Our starting design is a small binder of four helices, laid against a phage integrase from Aeromonas.

Here is the target: MIATEHNKEWVDLPADNRTLIELIELWWRYHGQTLKAGEAVRKKLHNIDAALRHPLARQMTRALFSEYRAQRLHAGRQPKTVNREQEMLGGVFSVLIDLGHYHHEHPLKEMKKVKLVERSMGYLTQDEISEVLAALSGDNLKVVKLCLATGAR

And here is the binder: SNEEIIIAAFELFANDKEAFKAALRYLAKNNPRLYDIAFDTIYDYGSSLFKRQFEDDDDDDDDAEALKLFFEMEDLLDEIEAERRRQ

Backbone model:
């Protein structure tokens, strides 16, 4: 913060006693509404807050998020999913800091993402691509659904 | 191509969520390599949608609708992968 730009009004500097939900709603008010998918991101953020057990903003630490992330991974969530959740939540703090609505250190600043496990994509033959497309178009689904409905084995 | 797989997956999910689930379970059981490719293709595309919508000033209406749909698909994709890993 540049001292010459700081408003001369005194700001109470004790711990920020707002809830994480209050910060998420502030993000929605000033930024999330401008995103076409902002309402969907807001919903994801509310789910994260509930899973964190509705913390105060000052309780939203790297340690708290790291524990949440470990629990999500243990429950079977993908690394890309938890990394996206980290980006969403980090984005709330980044936006509010940038807009002057949050004055403490960003709790997830430079927090490393979960390492992604590489899967070899390799080359697909045209037959392999066609097999994936056939499964997704429902050609094989009709046969599978019929077998399940009749109990045939 | 990857684009064909993405279009097919999103259209199937949008029209019939149970059919989408059954298709991925069928691939996971009968051709795990192709399942991995379909799974990763969908996830990579969804991640790129999120980056464009959340981090960039690219306001394509189709991308926003696709991202909303991907968020619904994401929970189902994670559930299927978790089931597969337990076996």
């Amino acid at each position: 913060m540049i001292a010459t730009e700081h408003n001369k009004e005194w700001v109470d500097l004790p711990a920020d006693n707002r809830t994480l939900i209050e910060l998420i709603e502030l993000w929605w008010r000033y930024h999330g509404q401008t995103l076409k998918a902002g309402e969907a991101v807001r919903k994801k953020l509310h789910n994260i807050d509930a899973a964190l057990r509705h913390p105060l903003a000052r309780q939203m630490t790297r340690a708290l998020f790291s524990e949440y992330r470990a629990q999500r991974l243990h429950a079977g969530r993908q690394p890309k999913t938890v990394n996206r959740e980290q980006e969403m939540l980090g984005g709330v703090f980044s936006v509010l800091i940038d807009l002057g609505h949050y004055h403490h250190e960003h709790p997830l600043k430079e927090m490393k993402k979960v390492k992604l496990v590489e899967r070899s994509m390799g080359y697909l033959t045209q037959d392999e691509i066609s097999e994936v497309l056939a499964a997704l178009s429902g050609d094989n689904l009709k046969v599978v659904k019929l077998c399940l409905a009749t109990g045939a084995r | 191509s990857n684009e064909e797989i993405i279009i097919a997956a999103f259209e199937l999910f949008a029209n019939d969520k149970e059919a989408f689930k059954a298709a991925l379970r069928y691939l996971a059981k009968n051709n795990p390599r192709l399942y991995d490719i379909a799974f990763d293709t969908i996830y990579d595309y969804g991640s790129s949608l999120f980056k464009r919508q959340f981090e960039d000033d690219d306001d394509d209406d189709d991308d926003a609708e696709a991202l909303k749909l991907f968020f619904e698909m994401e929970d189902l994709l994670d559930e299927i992968e978790a089931e597969r890993r337990r076996q």

The binder's first two helices and the start of its third cover a largely hydrophobic stretch of the target, around V132, L136 and L141. Farther along, its third and fourth helices set aromatic rings near the target's V41 and M88, and acidic side chains against K36, K44, R77, K80 and R84. The structures and binding outcomes I describe all come from computation, with no experiments behind them. Each step changes the binder, and we compare it with the best design so far, the template.

We begin with N to L at position 2 and D to N at position 78. N2 has no steady partner, while D78 forms a salt bridge with the target's R77 and touches its Q78 and T81. Computed binding goes up, and this becomes the template. L2 now rests on the target's L124, and N78 gives up the salt bridge but hydrogen-bonds to the Q78 backbone. Added hydrophobic contact and a backbone bond could each help; we can't divide the credit.

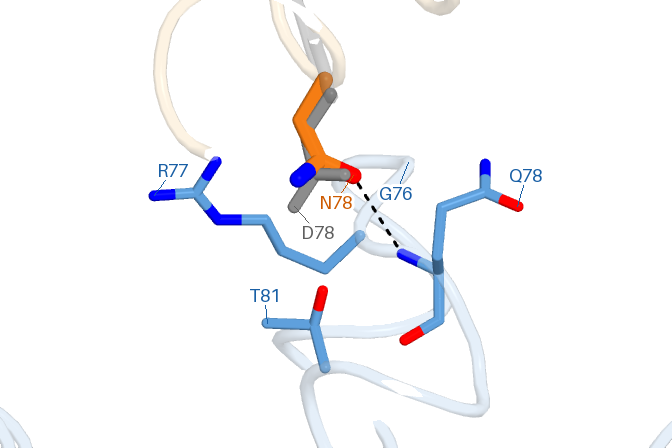
D to N at position 78, with the old side chain gray, the new one orange, and the target's G76, R77, Q78 and T81 blue. These views use one predicted model apiece and draw its polar contacts as dashes; the text follows the consensus of the predictions, so the two can differ.

Next is K to R at position 68, where the lysine only grazes the target's K36, A37 and A40. Computed binding holds steady, so the template stays. The arginine reaches the backbone of K36, but a hydrogen bond at the rim may be worth little more than the water it displaces.

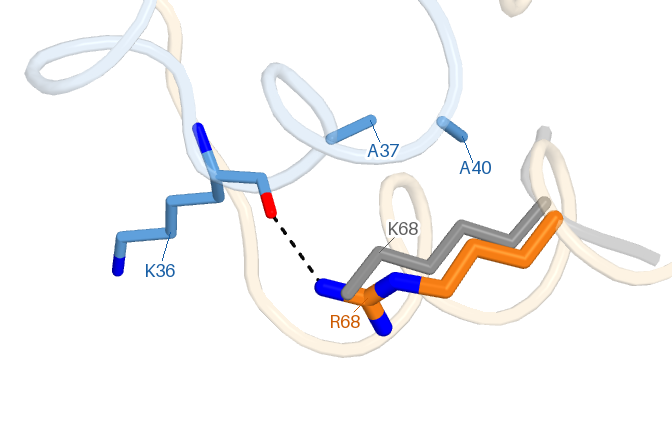
K to R at position 68, beside the target's K36, A37 and A40.

Now take S to T at position 47 and E to D at position 81. The serine hydrogen-bonds to the target's R84, and the glutamate pairs with its R119. Computed binding is about the same, and we keep neither. Both interactions survive, and D81 adds a bond to the target's Q78. Preserving the hydroxyl and the charge seems to preserve their roles.

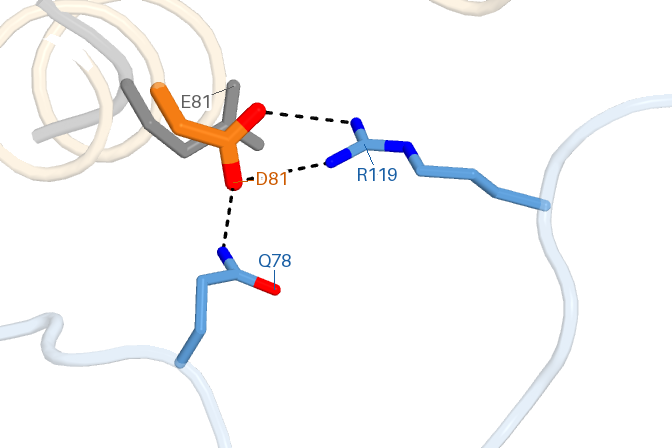
E to D at position 81, with the target's Q78 and R119.

This step combines F to R at position 39 with S to T at position 47. The phenylalanine lies against the target's Q78 and R119, and the serine bonds to its R84. Down goes computed binding, by a lot. T47 keeps its bond, but R39 finds no steady partner, and the binder's D36 loses its salt bridge to R119. Since threonine was tolerated a moment ago, I suspect the arginine, which replaces a ring with a positive charge near another positive charge.

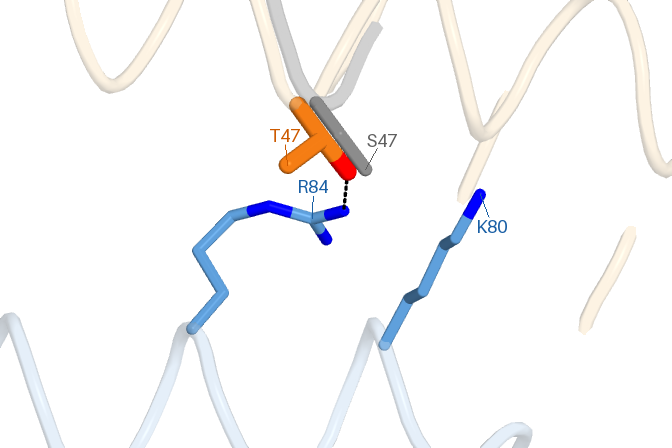
S to T at position 47, near the target's K80 and R84.

Then comes E to Y at position 55. The glutamate sits close to the target's E87, acid beside acid. Computed binding goes up, and Y55 joins the template. The tyrosine lies against E87 and hydrogen-bonds to it, while the binder's K51 gains a salt bridge to the same residue. The likely reason is that repulsion has given way to attraction.

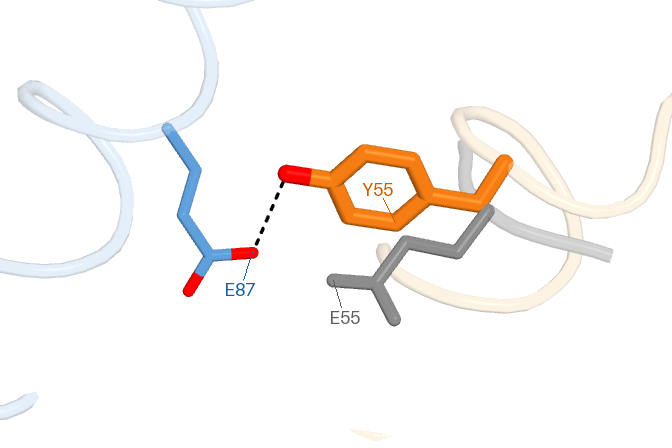
E to Y at position 55, facing the target's E87.

We try I to V at position 37, F to R at position 39 and Y to L at position 55. On the target, the isoleucine touches L124, E128 and V132, the phenylalanine Q78, and the tyrosine E87. Computed binding goes down. The shorter V37 retains only L124, R39 again lacks a partner, and L55, with no hydroxyl to offer, hardly reaches E87. Any of these losses could contribute.

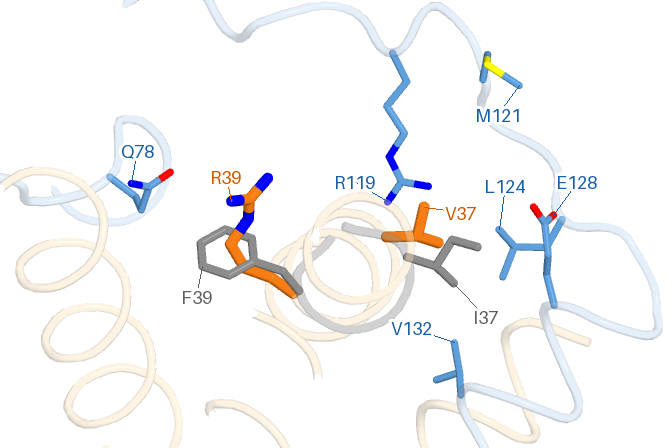
I to V at position 37 and F to R at position 39, with the target's Q78, R119, M121, L124, E128 and V132.

Consider Y to W at position 43 with F to M at position 54. The tyrosine lies along the target's Q78 and K80 and bonds to its T81; the phenylalanine nestles among its V41, E87, M88 and G91. For this pair, computed binding goes down. W43 keeps the packing without the hydrogen bond, and M54 holds on to V41 alone. Perhaps the hydroxyl is missed, or a flexible chain fills the hollow less well than a ring.

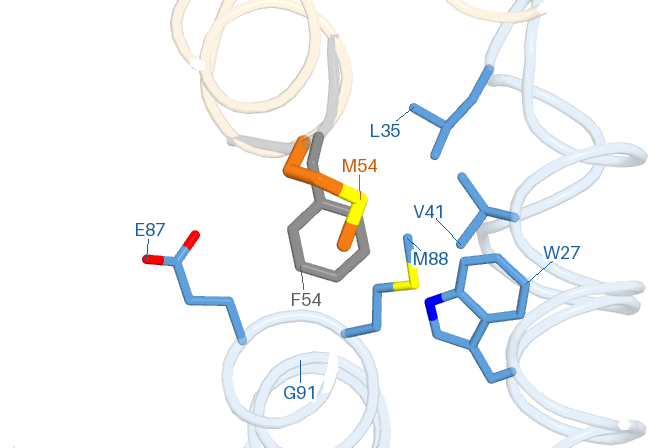
F to M at position 54, among the target's W27, L35, V41, E87, M88 and G91.

Next we pair I to D at position 7 with K to R at position 68. The isoleucine has no lasting target contact, and the lysine skims the target's K36, A37 and A40. Computed binding scarcely moves, and the template stands. D7 is as unengaged as its predecessor, and R68 finds the K36 backbone as before. Both positions appear peripheral.

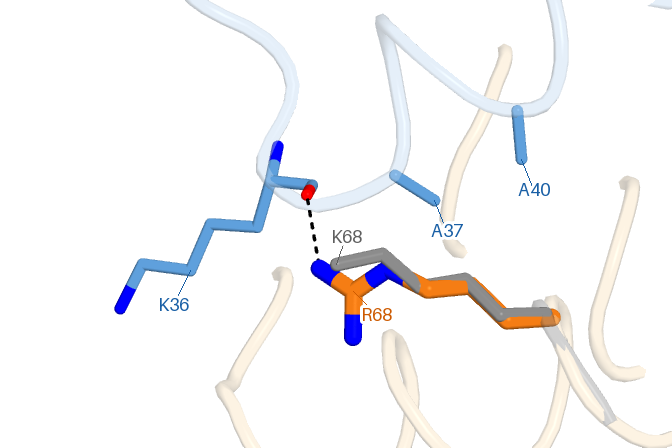
K to R at position 68, alongside the target's K36, A37 and A40.

What about D to T at position 44, where the aspartate forms a salt bridge with the target's K80? Computed binding stays level, so we keep the aspartate. Threonine hydrogen-bonds to the same lysine, which suggests a neutral polar partner is enough here.

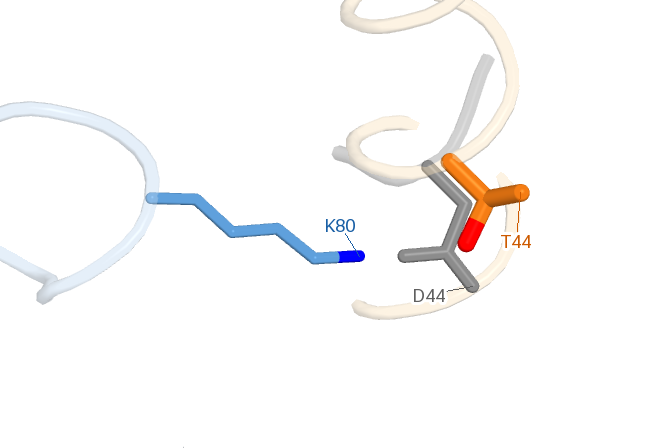
D to T at position 44, with the target's K80.

Now we make F to R at position 39, E to D at position 81 and A to E at position 82. The phenylalanine touches the target's Q78, the glutamate pairs with its R119, and the alanine has no steady contact. Computed binding goes up, and all three enter the template. This time R39 rests on Q78, and D81 trades R119 for a bond to Q78. E82 reaches the target's A75 and G76 and forms a salt bridge with R77. That new charge pair is a plausible cause, though it isn't isolated. Notice that the effect of R39 seems to depend on its surroundings.

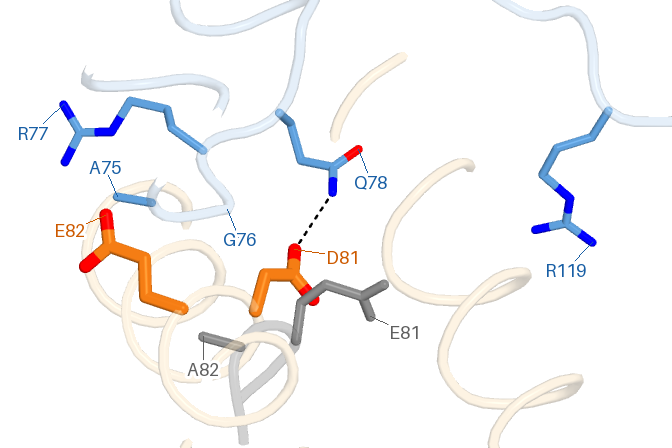
A to E at position 82 and E to D at position 81, with the target's A75, G76, R77, Q78 and R119.

From there we try I to T at position 37, R to F at position 39 and F to L at position 54. On the target, these currently touch L124, Q78 and the hollow around V41 and M88, respectively. Computed binding goes down sharply. T37 still meets L124, and F39 touches both Q78 and R119, but L54 only brushes the hollow's edge, and the binder's Y55 loses its bond to E87. As with methionine, losing the ring at 54 is my leading suspect.

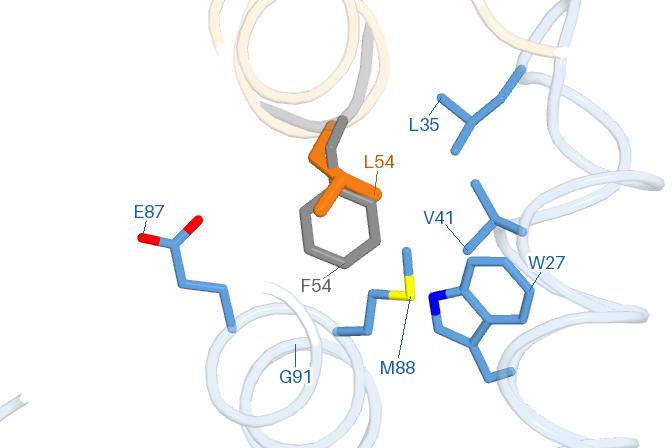
F to L at position 54, among the target's W27, L35, V41, E87, M88 and G91.

Take N to S at position 31 with R to A at position 85. The asparagine just grazes the target's E131; the arginine lies on its A75 and G76 and bonds to the H74 backbone. Computed binding goes up, and we carry both forward. Yet S31 has no steady partner, and A85 hardly touches anything. Elsewhere, the binder's R33 gains a bond to the target's Y123 backbone, and I37 regains V132. The chain may settle better, but the contacts don't really explain this result.

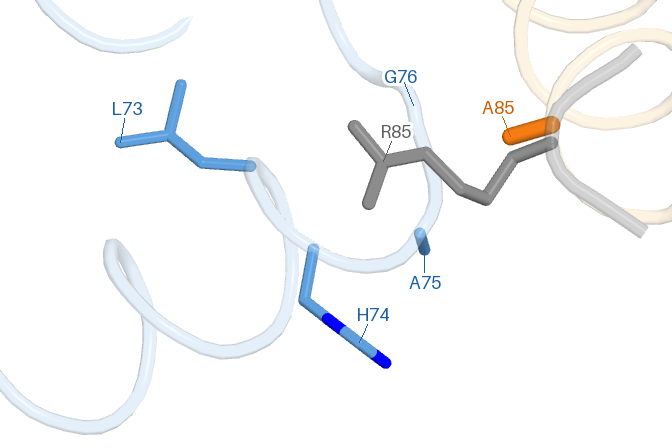
R to A at position 85, beside the target's L73, H74, A75 and G76.

Next come L to M at position 34, R to Y at position 39 and D to K at position 40. The leucine sits on the target's E128, E131 and V132, the arginine on its Q78, and the aspartate has no steady partner. Computed binding goes down a long way. M34 keeps the same neighbors, Y39 adds a bond to Q78, and K40 touches the target's M121, so the contacts offer no clear reason. Possibly the lysine is unwelcome in such a positively charged region.

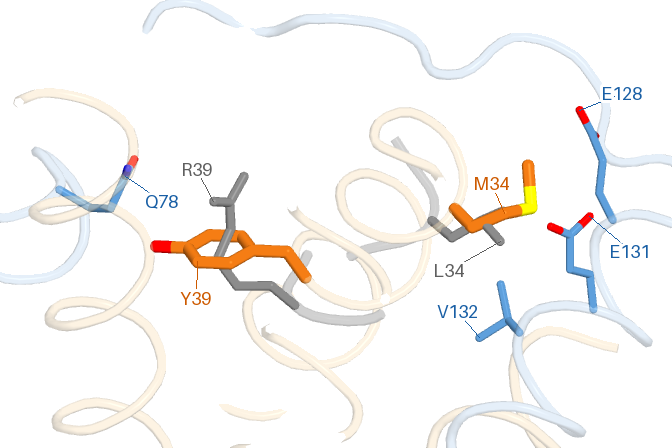
L to M at position 34 and R to Y at position 39, with the target's Q78, E128, E131 and V132.

We turn to I to Q at position 37 and F to Y at position 71. The isoleucine covers the target's L124, E128 and V132, and the phenylalanine fits against its A40, V41 and K44. The result is that computed binding goes down. Q37 bonds to the target's M121 backbone but lets go of E128 and V132, whereas Y71 keeps its packing and adds M88. Polar groups may suit these greasy spots poorly, with the lost coverage at 37 the more visible cost.

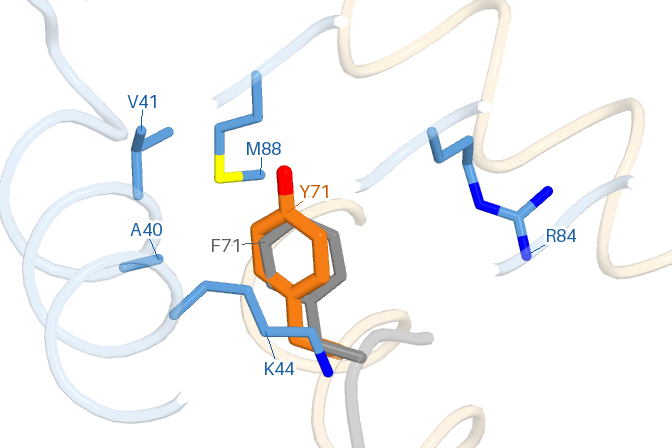
F to Y at position 71, with the target's A40, V41, K44, R84 and M88.

Here we have L to I at position 12, F to V at position 71 and N to M at position 78. On the target, the leucine touches L136 and L141, the phenylalanine A40, V41 and K44, and the asparagine bonds to T81 and the Q78 backbone. Computed binding goes down steeply. I12 slips off L141, V71 no longer reaches V41, and M78 touches R77 and T81 without the hydrogen bonds. The damage may well be shared.

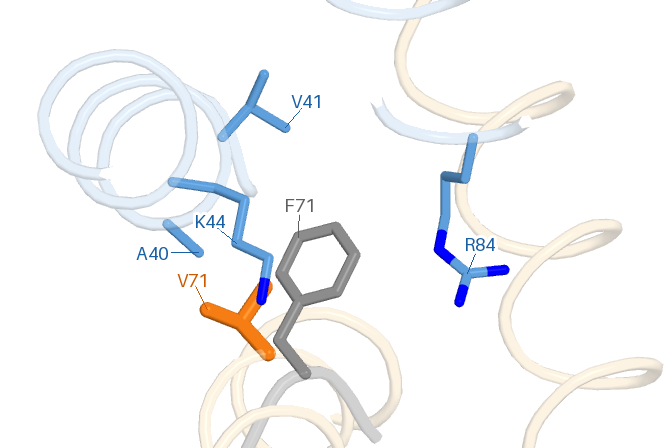
F to V at position 71, near the target's A40, V41, K44 and R84.

Another step brings D to L at position 61 and F to I at position 71. The aspartate pairs with the target's K36, and the phenylalanine occupies its place by A40, V41 and K44. Computed binding goes down, and the drop is large. L61 touches K36 but cannot balance its charge, and I71 retains only A40. Together with valine, this suggests that a smaller branched chain cannot span the ring's site, though neither was tried alone.

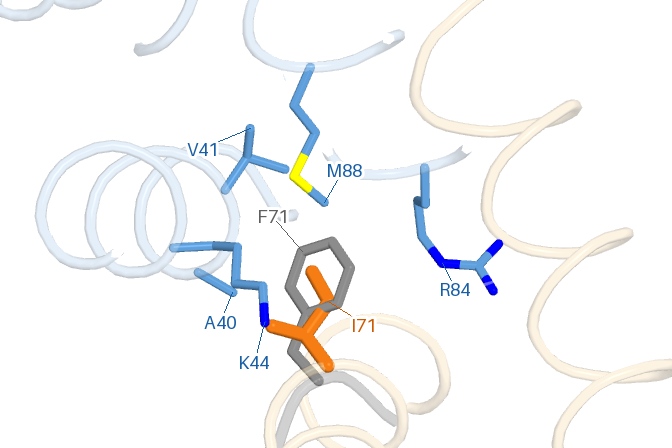
F to I at position 71, with the target's A40, V41, K44, R84 and M88.

Now S to D at position 47 and E to Y at position 74. Both original residues engage the target's R84, the serine by a hydrogen bond and the glutamate by a salt bridge; the glutamate also bonds to its T81. Computed binding goes far down. D47 takes up a salt bridge with R84, while Y74 bonds to the target's E85 and T81 backbone, and the binder's Y43 loses its hold on K80 and T81. I infer that the bulky ring, or the relocated charge, disturbs a closely fitted polar network.

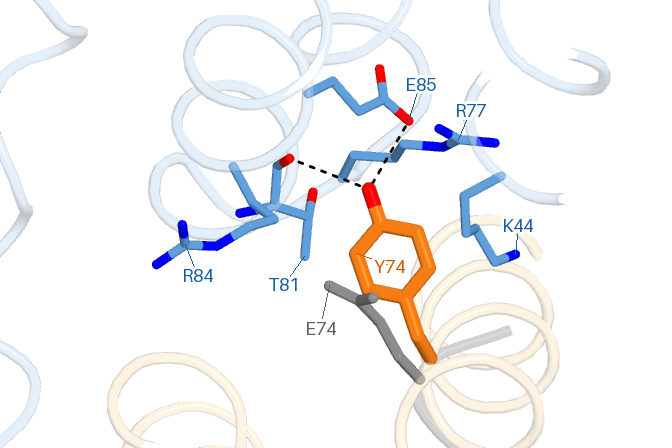
E to Y at position 74, among the target's K44, R77, T81, R84 and E85.

We then try Y to R at position 43 and K to L at position 51. The tyrosine contacts the target's Q78, K80 and T81, and the lysine pairs with its E87. Again computed binding goes down heavily. R43 keeps Q78 and the bond to T81 but leaves K80, and L51 has no steady partner. A lost salt bridge and a positive charge placed near K80 could both hurt.

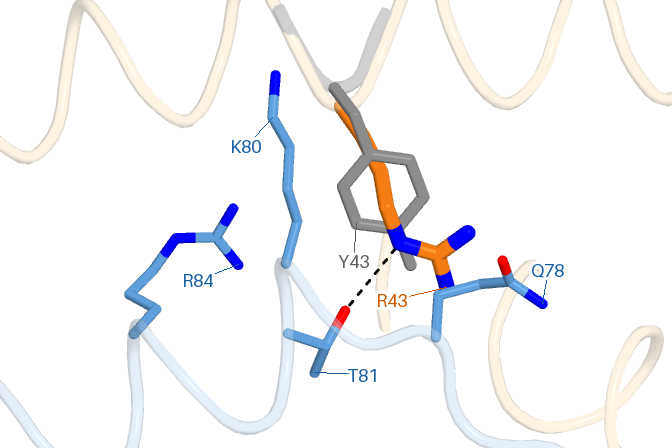
Y to R at position 43, with the target's Q78, K80, T81 and R84.

Y to R at position 43 is also paired with N to D at position 78. The tyrosine has those same contacts, and the asparagine bonds to the target's T81 and Q78 backbone. Computed binding goes down by a wide margin. R43 once more abandons K80, and D78 swaps those hydrogen bonds for a salt bridge with the target's R77. The arginine is the common thread in these two drops, although reversing an earlier change at 78 may add to this one.

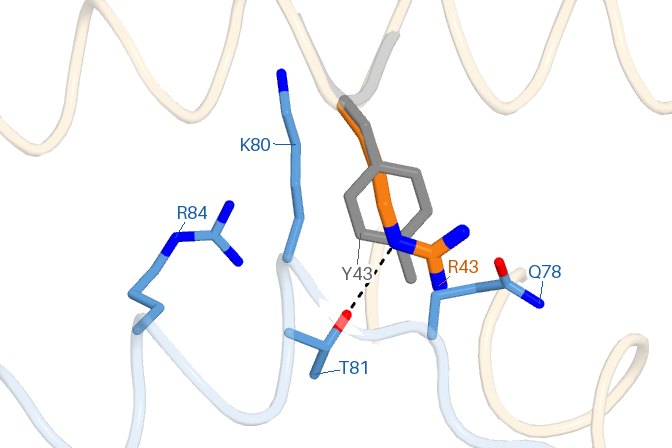
Y to R at position 43, beside the target's Q78, K80, T81 and R84.

The best design overall is therefore the template that gained S31 and A85, carrying L2, R39, Y55, N78, D81 and E82 from earlier steps. Its computed binding is far above that of the start, and its interface is predicted with confidence.

Here is its sequence: SLEEIIIAAFELFANDKEAFKAALRYLAKNSPRLYDIARDTIYDYGSSLFKRQFYDDDDDDDDAEALKLFFEMEDLLNEIDEERARQ

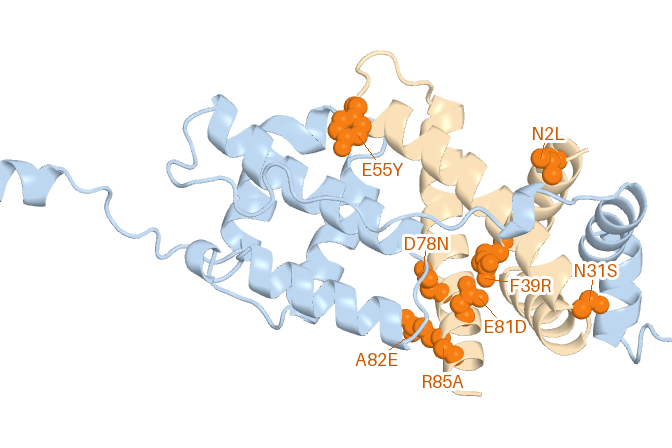
The whole final complex, with the target pale blue, the binder pale orange, and side chains that differ from the start as orange spheres.

So what does this target want? The predictions favor hydrophobic binder side chains at 2, 5, 12, 34 and 37, covering the target's surface from L124 to L141. They favor phenylalanine at 54 and 71, flanking the target's V41, and tyrosine at 43, along its Q78, K80 and T81. For the target's E87, they favor tyrosine at 55, the clearest single-change lesson, supported by lysine at 51.

Around the target's basic residues, the favored binder has acids at 61, 74 and 82, facing K36, R84 and R77. It has a small hydroxyl side chain at 47, an asparagine at 78 and a polar residue at 44. Positions 7 and 68 look forgiving, while 39 depends on context.

Most of the cautions rest on combined changes, so hold them more loosely. The predictions argue against shrinking the rings at 54 and 71, making 37 shorter or polar, putting arginine at 43, replacing the acid at 74 with a bulky ring, and leaving an acid at 55 facing the target's E87.